# Side-chain substitutions in a minibinder against a neck protein

The target was a neck protein with this sequence: MNKEVTQLVRQIRDEIVANYYRMRLNASGRFDRETEVVEYAGGVKIESPAYIYQMEDGRAAGSFPPVSAIKQWIKDKNANAGTDIPEEAAYAIAYVIKRDGIKVPNEHNEGGVASKILTPEMVQRITVEVSRIVRAEILTILTKKQ

Its site combined an exposed strand, around Val44 to Ser48, with a largely hydrophobic helical surface that included Val123, Ile126, Val130 and Val134.

The starting design was a 67-residue minibinder: GILIEIRPVYDPNVKKWFFIFTVRGKVFVSMVENPKYYYLFNSAKELDEYRRKHGRYPNEKDMRRLR

In silico complex, binder last:
Amino acid sequence: MNKEVTQLVRQIRDEIVANYYRMRLNASGRFDRETEVVEYAGGVKIESPAYIYQMEDGRAAGSFPPVSAIKQWIKDKNANAGTDIPEEAAYAIAYVIKRDGIKVPNEHNEGGVASKILTPEMVQRITVEVSRIVRAEILTILTKKQ
Amino acid sequence: GILIEIRPVYDPNVKKWFFIFTVRGKVFVSMVENPKYYYLFNSAKELDEYRRKHGRYPNEKDMRRLR
């Protein structure tokens, strides 16, 4: 993948991570460490933990969340807020989530962690900028001094 | 999961380059020649089903224009 395109994707990744920190969603730096720009032969991507989808959209009632994820959320909350919520509370929290689901926005999450960065305007900007870079490379190849 | 992915692809059946943009699980397909036009799929599976059914990526006729 072109270096300029990868740099654009890295800037977007950094903006999302900065927004995650601004929203106080993770004090441990785990989201930062787990959100990676991955370059490969066919493209470039930002990979993140799957829980980002629930942070954006919430979840429906009806199933238990993974208790390990709730325990990690408790650790992050304690670090961010200086609280001492016991990890055993994860089971009660999981039950409430199964019963009620999670609506975003809520008291702990104002919403928009990724969607405030990945707006339709940003997608259009990425599309136009990537097309400009690729067309310039094609033109360079085709007009290379013979 | 994948927050964003950008893949340029060539479709030999229509002889055109496309960009495949995955943004928070949704898939935008746009044309390199005309990047303001796009087709939105709600998932990669929907794109795969479209390609299986039509034998191609969406063309400009199928697409909407970004403003």

The binder's first strand paired with the target's strand, while its second laid side chains against the helix. All structures were computed, and the consequences of each substitution were deduced from how a predictive model rated the interface, without any measurement.

## 1. Arg67Ser

The binder's last residue, Arg67, made a backbone hydrogen bond to target Gln124. With serine there, the variant ranked level with the start. Ser67 only grazed Gln124, suggesting that the bond contributed little.

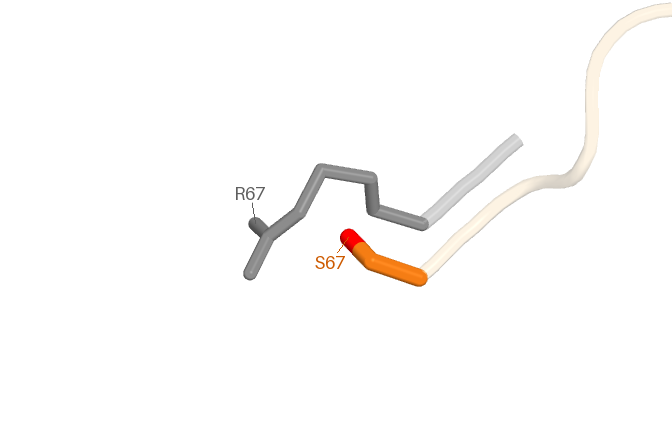
Arg67Ser, with the old side chain in gray and the new in orange; target residues, blue elsewhere, are too distant to appear. The close-ups each come from a single predicted structure, whose polar contacts are dashed; some don't hold up in repeat predictions, and the text doesn't count them.

## 2. Arg7Tyr

Arg7, in the binder's first strand, rested against target Tyr40. Tyrosine left the ranking essentially unchanged. It only brushed target Tyr40, Gly42 and Gly43, and contacts elsewhere were both gained and lost.

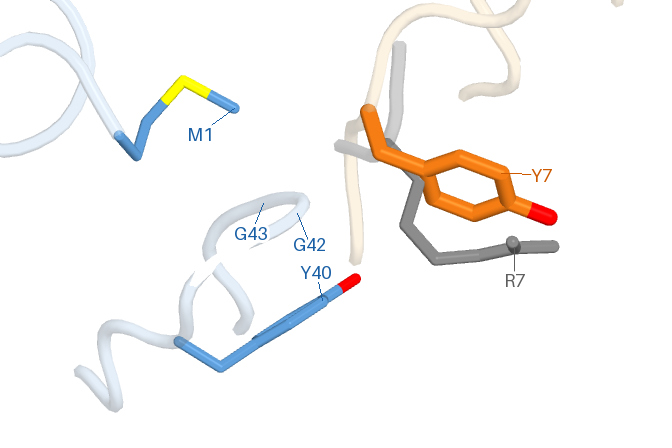
Arg7Tyr beside target Met1, Tyr40, Gly42 and Gly43.

## 3. Ile6Val

Binder Ile6 shared a backbone hydrogen bond with target Val44 and touched Val130. Shortening it to valine was predicted to be neutral. Both interactions survived, probably because valine is also a branched, hydrophobic residue suited to strands.

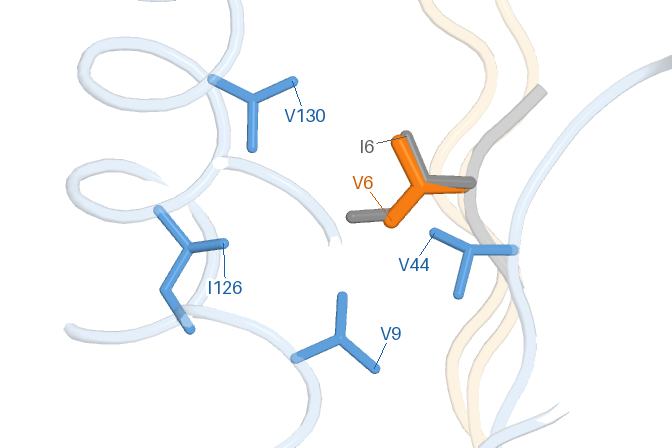
Ile6Val among target Val9, Val44, Ile126 and Val130.

## 4. Pro35Thr

Pro35, in a binder loop, lay against target Thr127 and Ser131. The threonine variant ranked alongside the start. Thr35 kept both contacts, so the proline ring appeared dispensable, and binder Trp17 gained a contact with target Ile138.

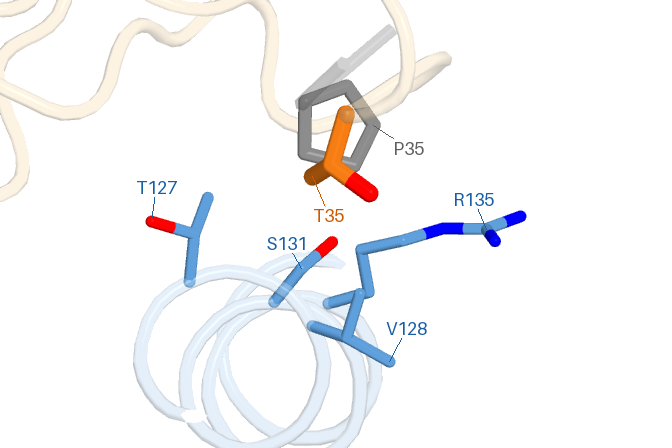
Pro35Thr near target Thr127, Val128, Ser131 and Arg135.

## 5. Leu3Ile

In the first strand, binder Leu3 contacted target Ile16, Ile46, Ser48 and Ile52. Its isomer, isoleucine, made no appreciable difference to the ranking. Ile3 lost Ile16 but kept the others and the backbone bond to Ile46, which apparently sufficed.

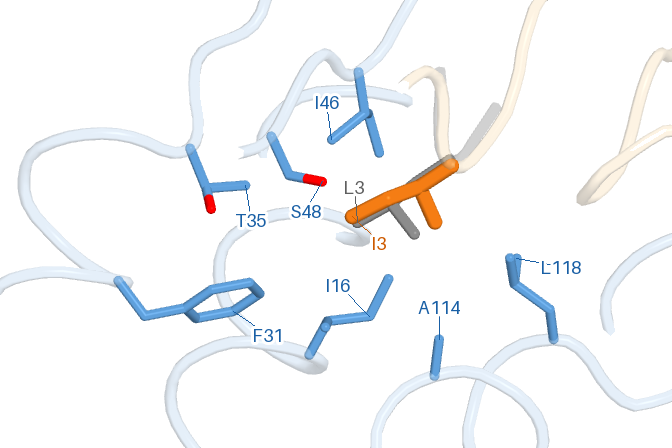
Leu3Ile with target residues including Ile16, Ile46 and Ser48.

## 6. Pro35Tyr

Tyrosine replaced the binder proline that touched target Thr127 and Ser131. Predicted stability stayed about the same. Tyr35 met target Val128 and Ser131, suggesting that this loop position had room for a ring but gained little from it.

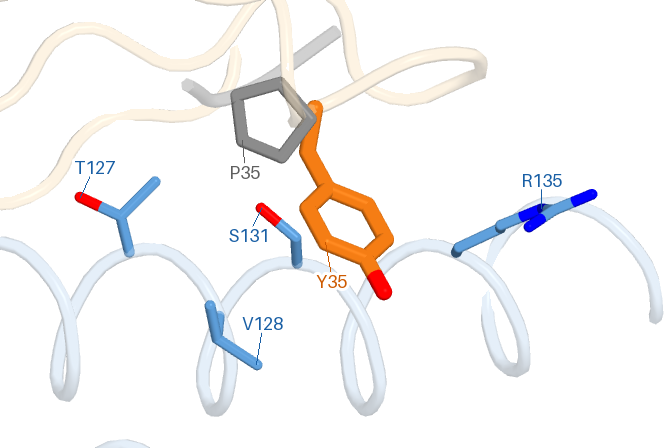
Pro35Tyr near target Thr127, Val128, Ser131 and Arg135.

## 7. Arg7Val

Binder Arg7, the neighbor of target Tyr40, became valine. This variant ranked much like the start. Val7 scarcely reached target Tyr40 and Gly42, implying that neither arginine's length nor its charge was needed.

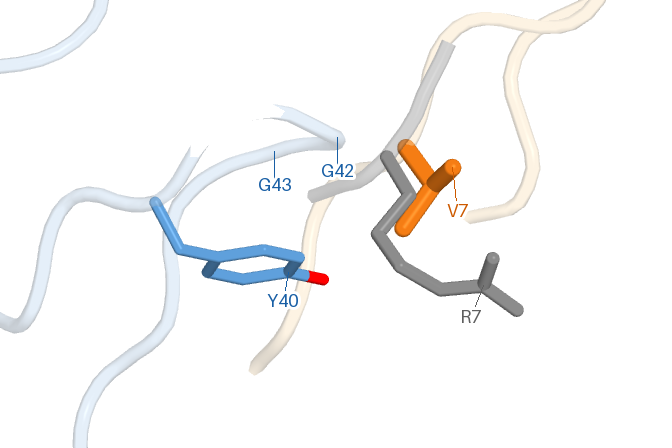
Arg7Val beside target Tyr40, Gly42 and Gly43.

## 8. Leu66Ile

Leu66, in the binder's terminal loop, leaned on target Gln124. Exchanging it for isoleucine left the ranking where it was. The contact persisted, as might be expected from side chains of equal size and similar chemistry.

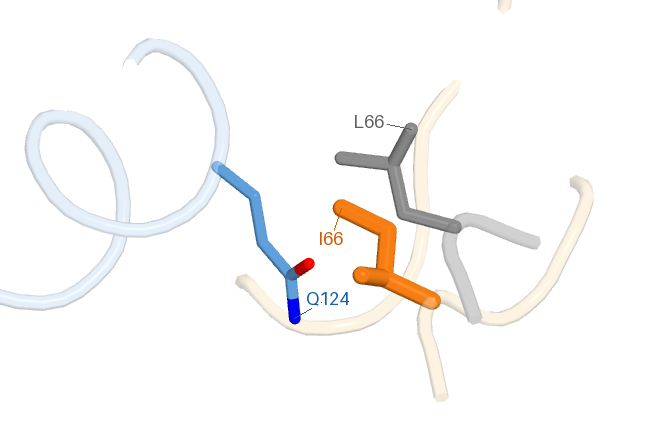
Leu66Ile next to target Gln124.

## 9. Arg7Leu

Leucine took the place of binder Arg7, which lay against target Tyr40. The substitution was predicted neither to stabilize nor to destabilize the complex. Leu7 settled against target Gly42 instead, apparently an even exchange.

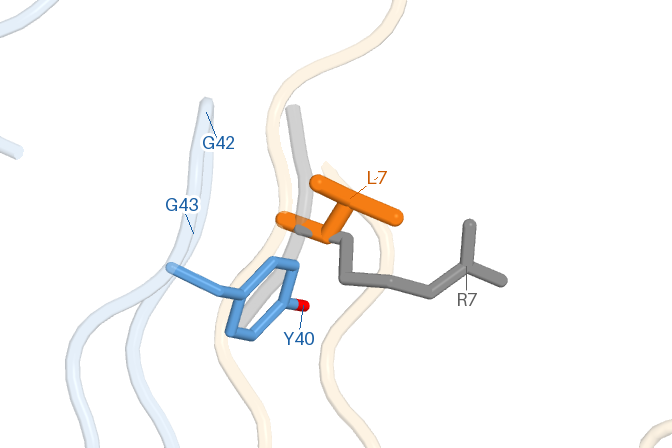
Arg7Leu beside target Tyr40, Gly42 and Gly43.

## 10. Val32Glu

Binder loop residue Val32 made a backbone hydrogen bond to target Arg135. Glutamate ranked about equally, so the start remained the running best. Glu32 formed a salt bridge with Arg135 and touched target Ser131, also bonding to it through the backbone. The cost of removing water from the charges may have offset their attraction.

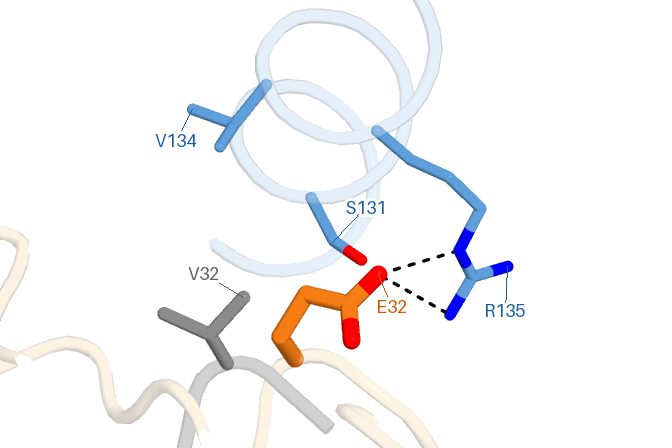
Val32Glu near target Ser131, Val134 and Arg135.

## 11. Phe21Leu

Phe21, in the binder's second strand, pressed against Ile126 on the target helix. The leucine variant ranked far better and became the running best.

Leu21 contacted both Val123 and Ile126 of the target. Elsewhere, binder Ile6 gained target Val5, binder Trp17 gained Ile138, and binder Phe19 gained Thr127. The rigid ring had probably fitted poorly, whereas the smaller, more adaptable leucine let the surfaces settle together while staying hydrophobic. The Trp17 contact alone was an unlikely cause, since it had also appeared in neutral variants.

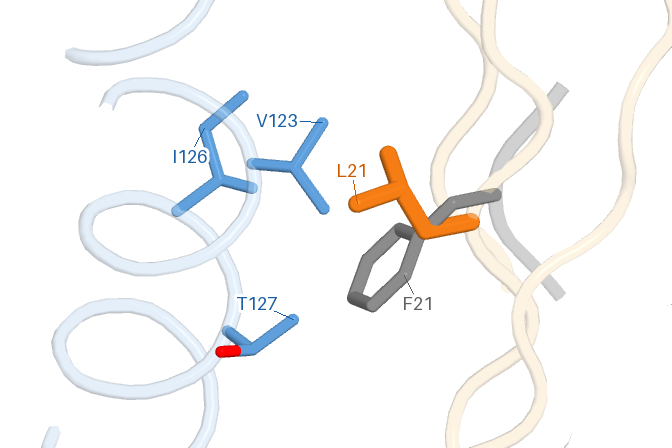
Phe21Leu against target Val123, Ile126 and Thr127.

## 12. Phe19Leu

With Leu21 in place, binder Phe19, on the same face of the strand, touched target Thr127, Val130 and Ser131. Leucine here was predicted to stabilize the complex further, and Phe19Leu/Phe21Leu was carried forward as the running best.

Leu19 kept Thr127 and Val130 but no longer reached Ser131, which also lost a backbone hydrogen bond from binder Val32. The contacts alone did not explain the gain, although relief of crowding against the helix was plausible.

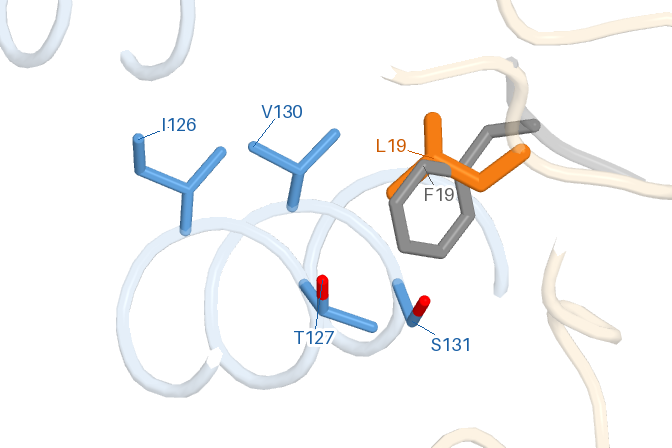
Phe19Leu against target Ile126, Thr127, Val130 and Ser131.

## 13. Ile6Trp

In the running best, binder Ile6 nestled among target Val5, Val9, Val44, Ile126 and Val130. The tryptophan variant ranked far worse and was set aside.

Trp6 kept the backbone bond to Val44 and traded Val5 for target Ile12. Meanwhile, binder Leu21 lost target Ile126, and binder Phe28 lost Val123. The bulky indole probably overfilled a pocket that had accepted isoleucine and, earlier, valine, pushing nearby side chains off the helix.

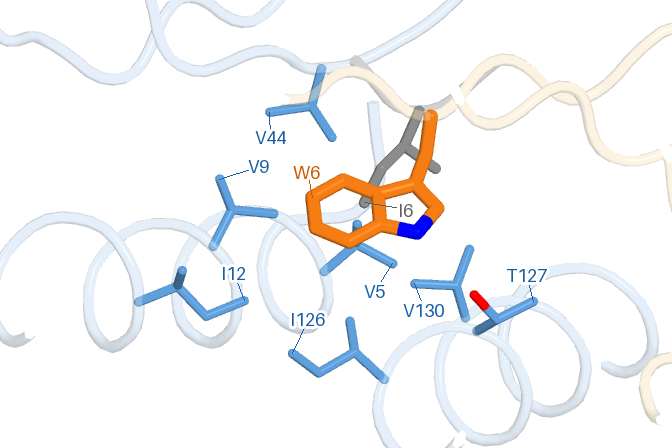
Ile6Trp among target residues including Val5, Val9, Ile12, Val44, Ile126 and Val130.

## 14. Arg67Gln

Glutamine replaced binder Arg67, whose backbone still bonded to target Gln124. The variant ranked on a par with the running best. Like serine before it, Gln67 hardly touched Gln124, again suggesting a minor role for the terminus.

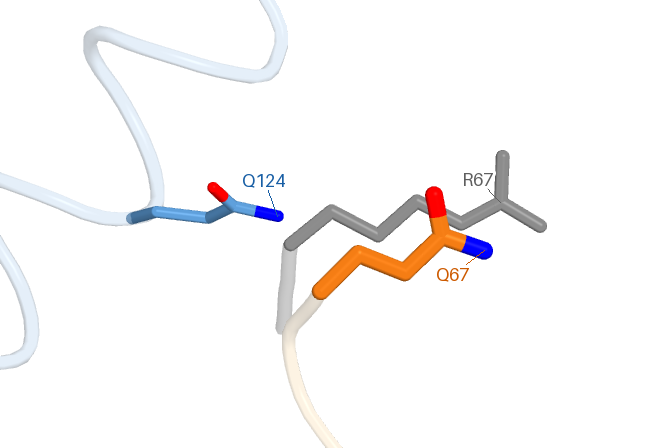
Arg67Gln, with no target residue near enough to show.

## 15. Arg24Trp

Binder loop residue Arg24 formed salt bridges with target Glu56 and Asp57 and touched Leu118. Tryptophan produced no clear shift in rank and was not retained. Trp24 lay against target Ile52, Tyr53, Glu56 and Ala114, while binder Ile4 gained target Ile12 and Leu118. The added packing may have compensated for the lost charge pairs.

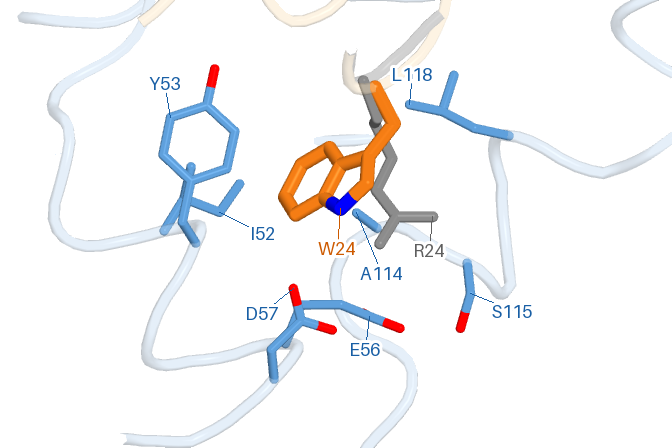
Arg24Trp with target residues including Ile52, Tyr53, Glu56, Asp57 and Ala114.

## 16. Leu66Pro

Binder Leu66, still resting on target Gln124, became proline. The predicted effect was negligible. Pro66 had no consistent contact with the target, so packing here seemed unnecessary.

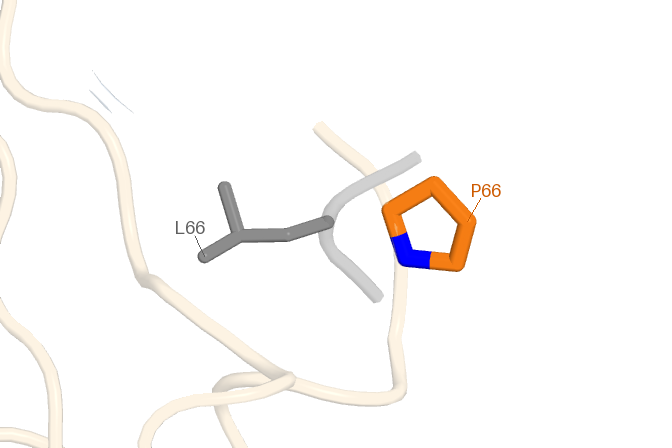
Leu66Pro, with the old binder superimposed on the new pose and no target residue close enough to draw.

## 17. Arg7Tyr

Tyrosine was now placed at position 7 of the running best, where binder Arg7 only skimmed target Tyr40, Gly42 and Gly43. The ranking held steady. Tyr7 made the same glancing contacts, consistent with a peripheral position. Binder Ile4 gained target Ile12 and Leu118, while binder Ile6 lost Val5, without evident net effect.

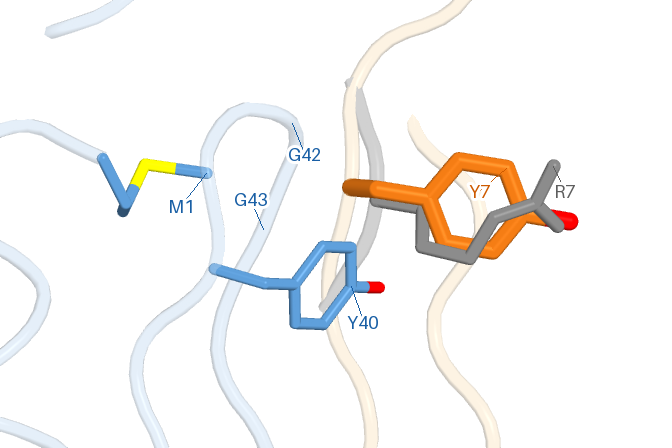
Arg7Tyr near target Met1, Tyr40, Gly42 and Gly43.

## What the target wants from a binder

The best design overall was Phe19Leu/Phe21Leu, which ranked far better than the start and had a confidently predicted interface. Its sequence was: GILIEIRPVYDPNVKKWFLILTVRGKVFVSMVENPKYYYLFNSAKELDEYRRKHGRYPNEKDMRRLR

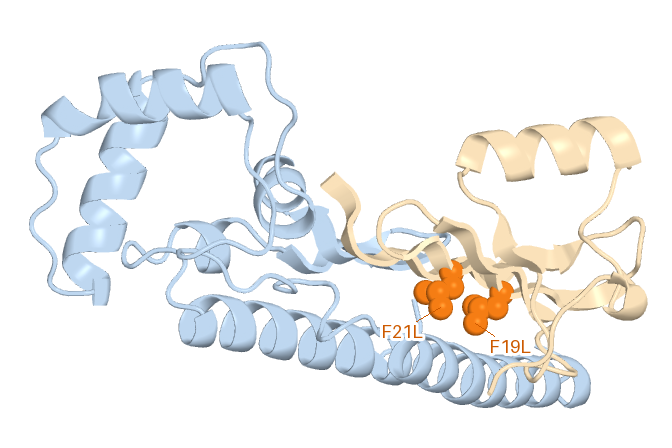
The final complex, with the target in pale blue, the binder in pale orange and the substituted side chains, Leu19 and Leu21, as orange spheres.

The predictions favored a binder whose first strand paired with target Val44, Ile46 and Ser48 through the backbone, with aliphatic side chains at binder positions 3, 4 and 6. Against the target helix from Val123 to Val130, they preferred leucine to phenylalanine at binder position 19 and especially at 21. Binder Trp17, Val23 and Phe28 extended this hydrophobic face, although none was varied.

Binder positions 7, 35, 66 and 67 tolerated every substitution tried, and positions 24 and 32 accepted either a salt-bridging or a hydrophobic residue. What the predictions disfavored was aromatic bulk at binder positions 6, 19 and 21, where medium-sized aliphatic side chains appeared to fit best.